# Residue replacements in a minibinder against a Rathayibacter transferase

The target was a transferase from Rathayibacter.

Target sequence: MNKGRGGRGSDEEIVYRRHANGRGMVAPGSRVSATAYVETGAYVEPGATVGERAWIGAGSWVDRDAMIGHSAFIGANVHVGPEAIIGPGARIGSYSRIGRSAVIATGARVDRDTVVPDGARKGLEEARESGSRAA

Starting binder sequence: SKDREEFLKRLKGQKEYLERLKKNPKASEEEVETFEEHIKAFIEEYEAHMEEKRRAARTGRPPPQ

All structures and effects on binding below were a prediction model's estimates, presumably reasonable but never measured.

## 1. Glu31Met and Phe35Met

Glu31Met with Phe35Met diminished predicted affinity relative to the parent sequence, meaning the best design so far, which changed only when a trial improved on it. In the binder's second helix, Glu31 had rested against target Thr35 and Arg53, and Phe35 against target Tyr37 and Trp55. The variant could not be placed reliably, and neither replacement could be blamed alone.

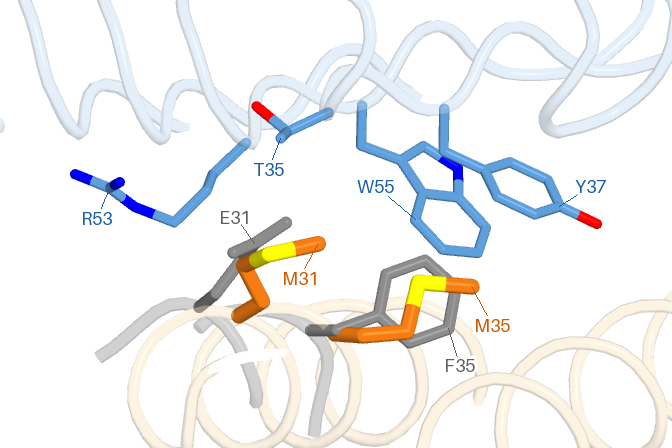
Glu31Met and Phe35Met near target Thr35, Tyr37, Arg53 and Trp55, with old side chains gray, new ones orange and target residues blue. Only one of the repeated predictions is pictured each time, with dashes for its possible hydrogen bonds; some don't hold up in repeat predictions, and the text doesn't count them.

## 2. Arg10His

Here Arg10His lowered predicted binding. Arg10, in the binder's first helix, had formed a salt bridge with target Glu39. Histidine is shorter and mostly neutral, so it may have suited this acidic site less well, although its position remained uncertain.

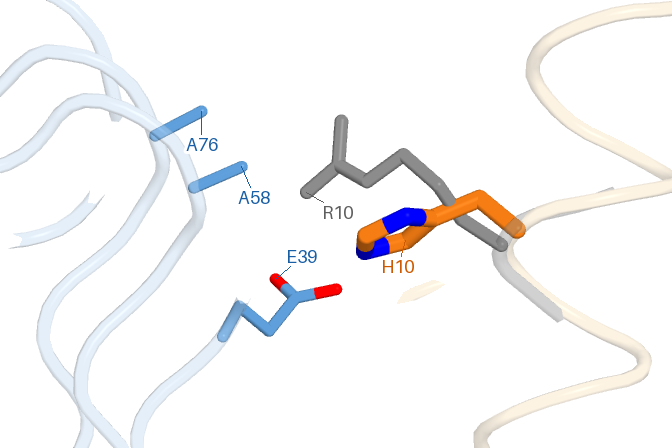
Arg10His, overlaid on the parent's pose, near target Glu39, Ala58 and Ala76.

## 3. Glu31Asp

For Glu31Asp, computed binding to the target was steady. The shorter acid gave up contact with target Thr35 but stayed against Arg53 and formed a salt bridge with it. Gain and loss may have cancelled, and the binder kept Glu31.

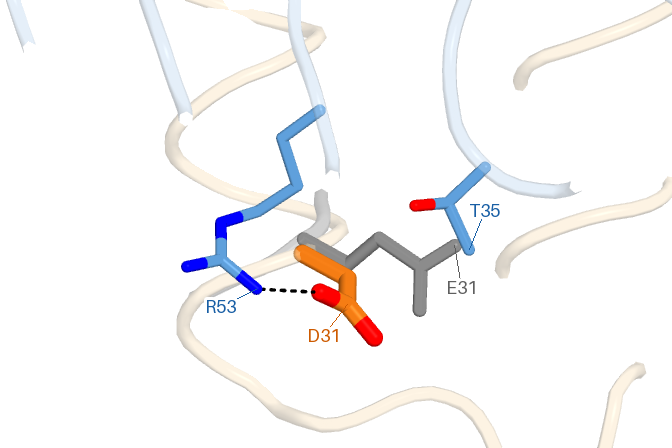
Glu31Asp beside target Thr35 and Arg53.

## 4. Tyr17His

By the model's reckoning, the Tyr17His variant bound about as well as the parent sequence. On the first helix, tyrosine had contacted target Asn21 and Tyr37 and hydrogen-bonded to Asn21. Histidine preserved that bond and the Tyr37 contact, suggesting that a smaller polar ring sufficed, but it was not adopted in this trial.

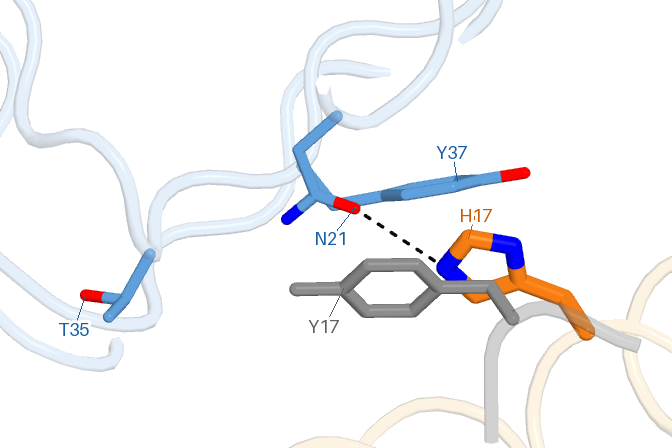
Tyr17His beside target Asn21, Thr35 and Tyr37.

## 5. Gln14Arg

With Gln14Arg, predicted affinity fell below that of the parent sequence. Binder Gln14, on the first helix, had lain against target Trp55. No dependable arrangement emerged for arginine, whose long, charged side chain was perhaps hard to accommodate beside the indole ring.

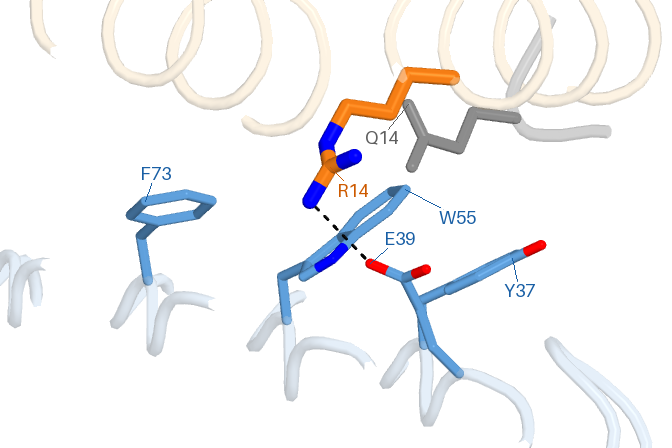
Gln14Arg among target Tyr37, Glu39, Trp55 and Phe73.

## 6. Phe42Leu

In this trial Phe42Leu weakened modelled binding. Phe42, on the binder's second helix, had also pressed against target Trp55. Leucine remains hydrophobic but lacks a broad aromatic face, a plausible cause that the uncertain structure could not confirm.

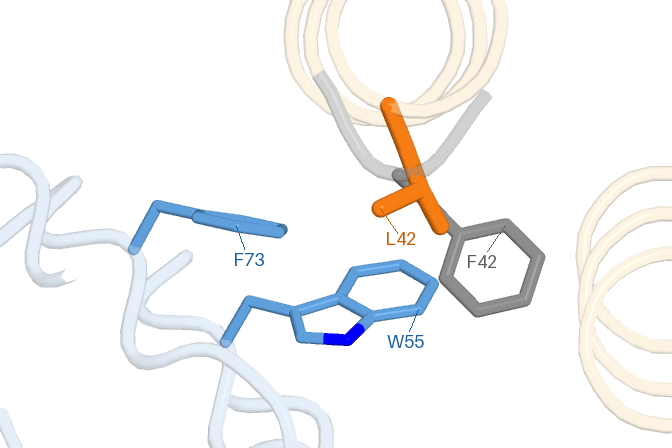
Phe42Leu beside target Trp55 and Phe73.

## 7. Tyr17Phe

For Tyr17Phe, predicted binding was lower, and the complex was poorly defined. The replacement removed the hydroxyl available for hydrogen bonding to target Asn21. Since histidine had been tolerated, polarity seemed to matter more here than ring size.

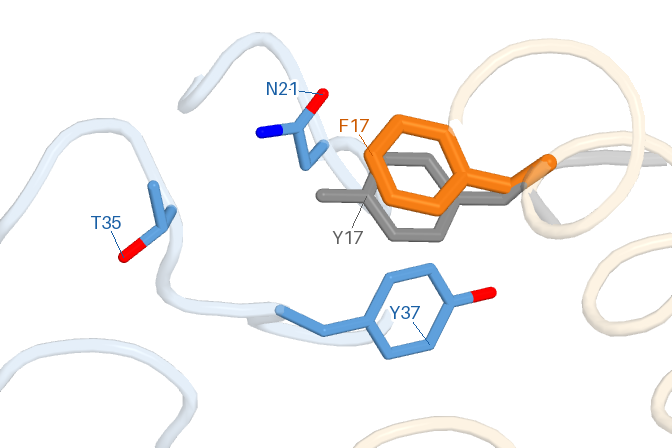
Tyr17Phe, overlaid on the parent's pose, near target Asn21, Thr35 and Tyr37.

## 8. Glu45Asp

The model judged the Glu45Asp variant a stronger binder than the parent sequence. On the second helix, glutamate had contacted target Gly93 and hydrogen-bonded to the backbone and side chain of Ser94. Aspartate left Gly93, kept those bonds and settled against target Arg112 in a salt bridge. The shorter side chain apparently positioned its charge better, and Asp45 was carried forward.

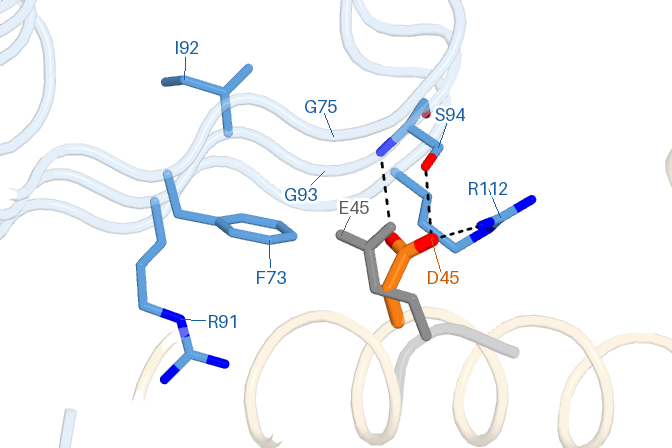
Glu45Asp among target residues including Gly93, Ser94 and Arg112.

## 9. Glu30Ile

With Glu30Ile, expected affinity was greatly diminished against the new parent sequence. Glu30, on the binder's second helix, had lain along target Arg53 and paired with its charge. The variant had no trustworthy placement, but a bulky, branched hydrophobe may have been a poor neighbour for arginine.

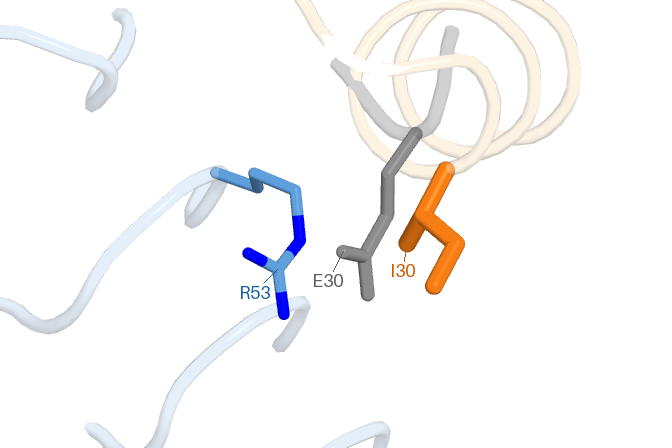
Glu30Ile beside target Arg53.

## 10. Arg10Trp

Here Arg10Trp sharply lowered predicted binding. Tryptophan could not reproduce the salt bridge to target Glu39, and its own contacts were unresolved. As with histidine, a ring seemed a poor substitute for a flexible, positive side chain.

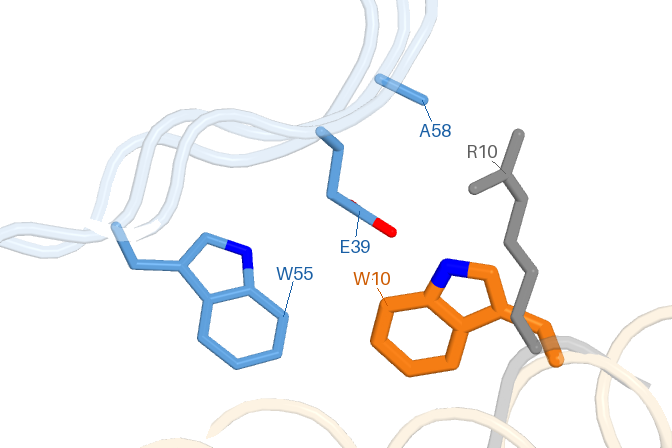
Arg10Trp, overlaid on the parent's pose, near target Glu39, Trp55 and Ala58.

## 11. Tyr17Trp and Glu30Ala

For Tyr17Trp with Glu30Ala, computed binding was far lower. The pair enlarged the ring that had met target Asn21 and Tyr37 and removed the acid facing target Arg53. Crowding by tryptophan was conceivable, but the structure was unreliable and this trial could not separate the effects.

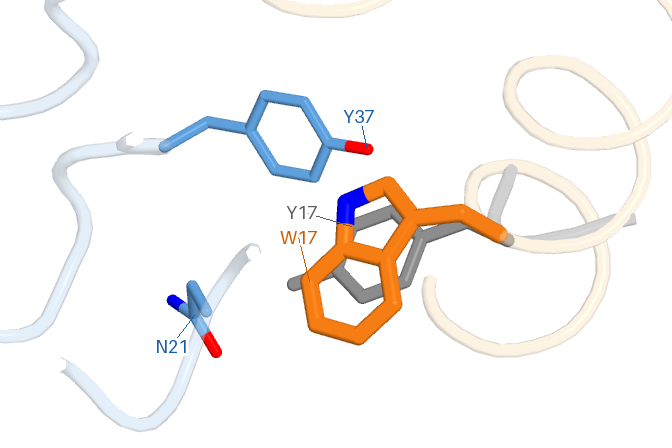
Tyr17Trp, overlaid on the parent's pose, near target Asn21 and Tyr37.

## 12. Tyr17His

By the model's reckoning, Tyr17His, now made alongside Asp45, gave a far stronger binder and entered the parent sequence. Histidine kept the hydrogen bond to target Asn21 and the contact with Tyr37, and restored close packing against Asn21. Elsewhere, binder Ala41 reached target Arg91, while binder Arg10 lost its bridge to target Glu39. These shifts hardly explained so large a gain, but the contrast with trial 4 suggested that a replacement's value depended on the surrounding sequence.

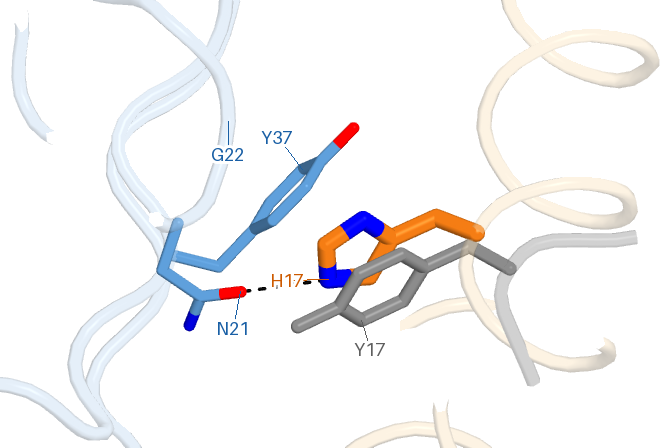
Tyr17His beside target Asn21, Gly22 and Tyr37.

## 13. Glu30Tyr

Glu30Tyr left predicted affinity far below that of the parent sequence. Tyrosine still leaned on target Arg53, without a salt bridge. Binder His38 lost contact with target Ala54 and Ser71, and binder His49 lost its hydrogen bond to target Arg112, although the binder's Arg10 bridge returned. The large ring may have shifted the second helix.

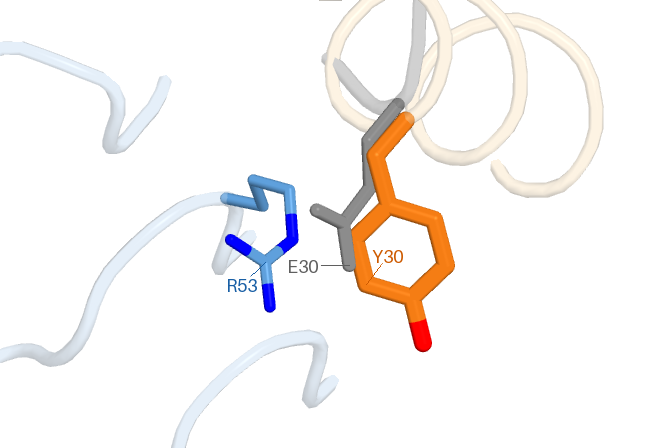
Glu30Tyr beside target Arg53.

## 14. Phe35Leu and Glu37Asp

Together, Phe35Leu and Glu37Asp greatly reduced modelled binding and left the geometry in doubt. Binder Phe35 had sat against target Tyr37 and Trp55, whereas binder Glu37 had only grazed target Arg91. Lost aromatic packing was the likelier cause, though neither replacement was tested alone.

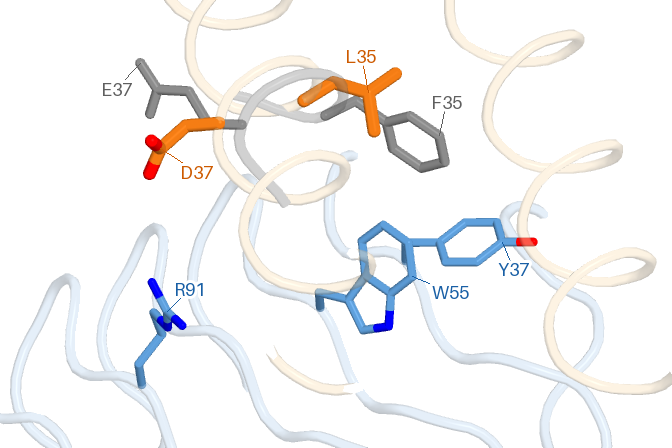
Phe35Leu and Glu37Asp near target Tyr37, Trp55 and Arg91.

## 15. Glu44Lys and Asp45Ala

For Glu44Lys with Asp45Ala, predicted binding was much lower. Binder Glu44 had formed a salt bridge with target Arg91, and binder Asp45 had engaged target Ser94 and Arg112. No reliable complex emerged, but lysine could have repelled Arg91, and alanine lacked the carboxylate for the other interactions.

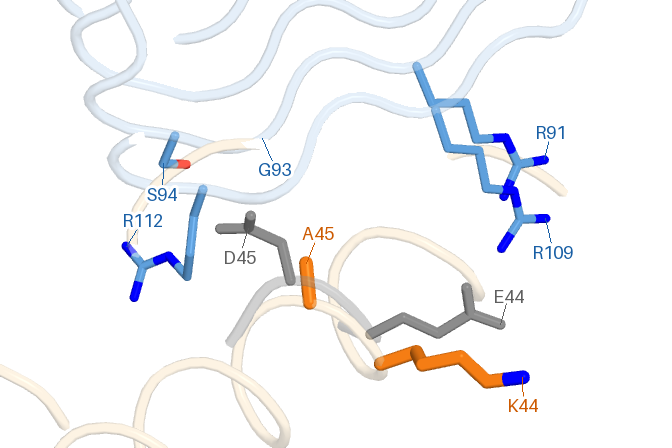
Glu44Lys and Asp45Ala, overlaid on the parent's pose, near target Arg91, Ser94 and Arg112.

## 16. Gln14Arg and His17Phe

The model rated the variant with Gln14Arg and His17Phe a far weaker binder and could not settle its position. In the parent sequence, Gln14 had touched target Trp55 and hydrogen-bonded to Glu39, while binder His17 had bonded to target Asn21. Both new residues had fared worse individually in earlier trials, so both probably contributed.

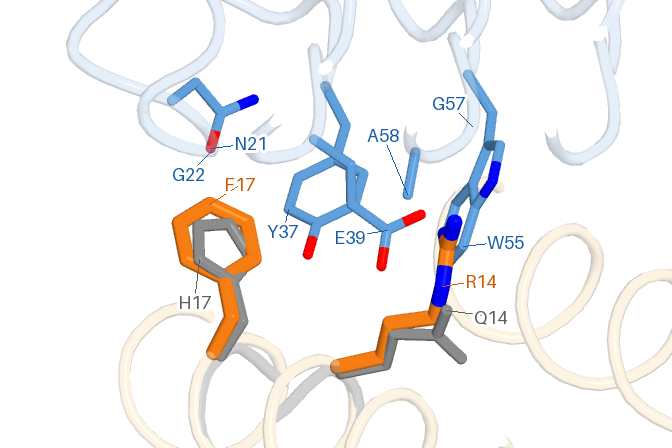
Gln14Arg and His17Phe, overlaid on the parent's pose, near target Asn21, Tyr37, Glu39 and Trp55.

## 17. Gly13Asp and Gln14Ala

Gly13Asp with Gln14Ala improved predicted affinity, and both were carried forward. Binder Gly13 had made no steady contact, and aspartate merely brushed target Tyr37. Alanine stayed against target Trp55 but gave up the hydrogen bond to Glu39.

Binder Arg10 regained its bridge to target Glu39 and met Ala58, and binder His38 hydrogen-bonded to the target's Arg53 backbone, although binder His17 lost its bond to target Asn21. Alanine may have made room for Arg10, or replacing glycine may have steadied the first helix; the trial isolated neither effect.

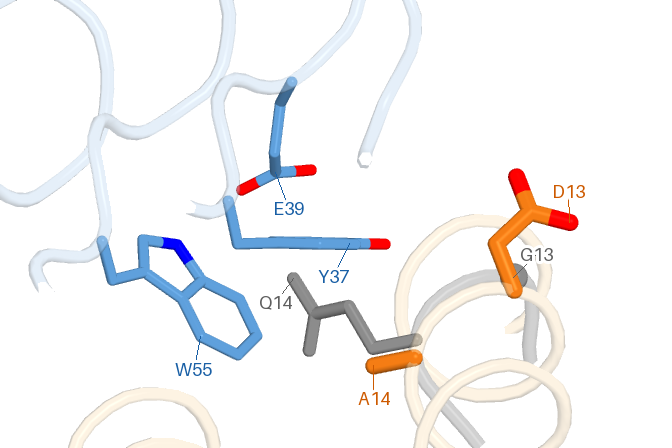
Gly13Asp and Gln14Ala near target Tyr37, Glu39 and Trp55.

## 18. Glu31Gln and Phe35Asn

Here Glu31Gln with Phe35Asn lowered computed binding. Glutamine kept contact with target Thr35 but lost Arg53, while asparagine left target Tyr37 and scarcely reached Trp55. Binder His38 also lost its new backbone bond. Either the missing charge or the missing ring could have been responsible.

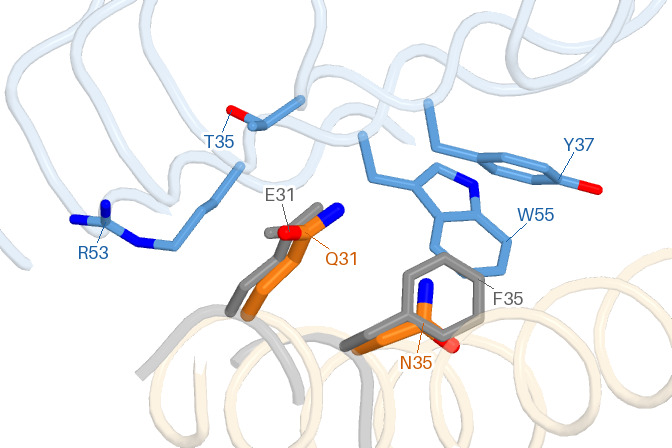
Glu31Gln and Phe35Asn near target Thr35, Tyr37, Arg53 and Trp55.

## 19. Glu30Ala

For Glu30Ala, predicted binding was about steady, and the parent sequence was retained. Alanine lost the salt bridge and most contact with target Arg53, while binder Gln65 gained contact with target Tyr95. The bridge thus appeared dispensable in this background, suggesting that the penalties for isoleucine and tyrosine reflected bulk or shape more than lost charge.

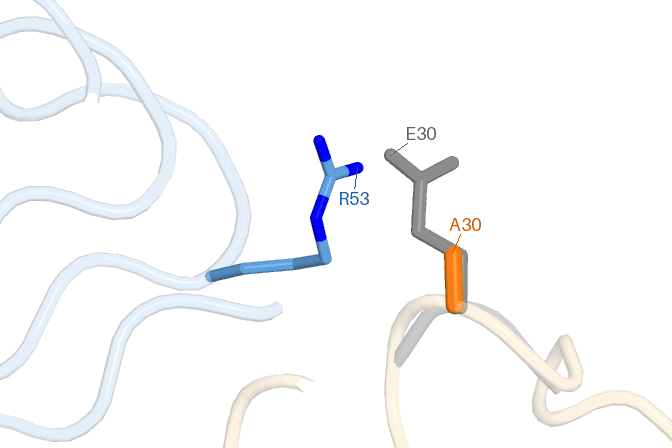
Glu30Ala beside target Arg53.

## The resulting design and the target's preferences

The best design came from trial 17 and carried Gly13Asp, Gln14Ala, Tyr17His and Glu45Asp. It was predicted to bind far better than the starting sequence, through a confidently modelled interface.

Final binder sequence: SKDREEFLKRLKDAKEHLERLKKNPKASEEEVETFEEHIKAFIEDYEAHMEEKRRAARTGRPPPQ

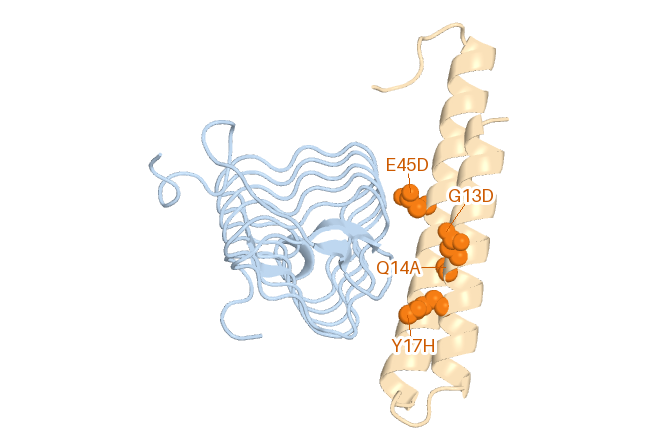
The final complex, with the target pale blue, the binder pale orange and side chains differing from the start as orange spheres.

The predictions favored an aromatic centre, with binder Phe35, His38 and Phe42, supported by Ile39 and Ala41, covering target Tyr37, Trp55 and Phe73. Around it they favored complementary charges: binder Arg10 facing target Glu39, an acid at binder position 31 near target Arg53, and binder Glu44 and the short Asp45 facing target Arg91 and Arg112. On the first helix, they preferred histidine at position 17 once Asp45 was present, and the small Ala14 together with Asp13.

In the binder, the predictions disfavored giving up the ring at position 42 and probably 35, or introducing rings at 10, arginine at 14, phenylalanine at 17 or bulky hydrophobic residues at 30. They also argued against removing the acids at 44 and 45 together.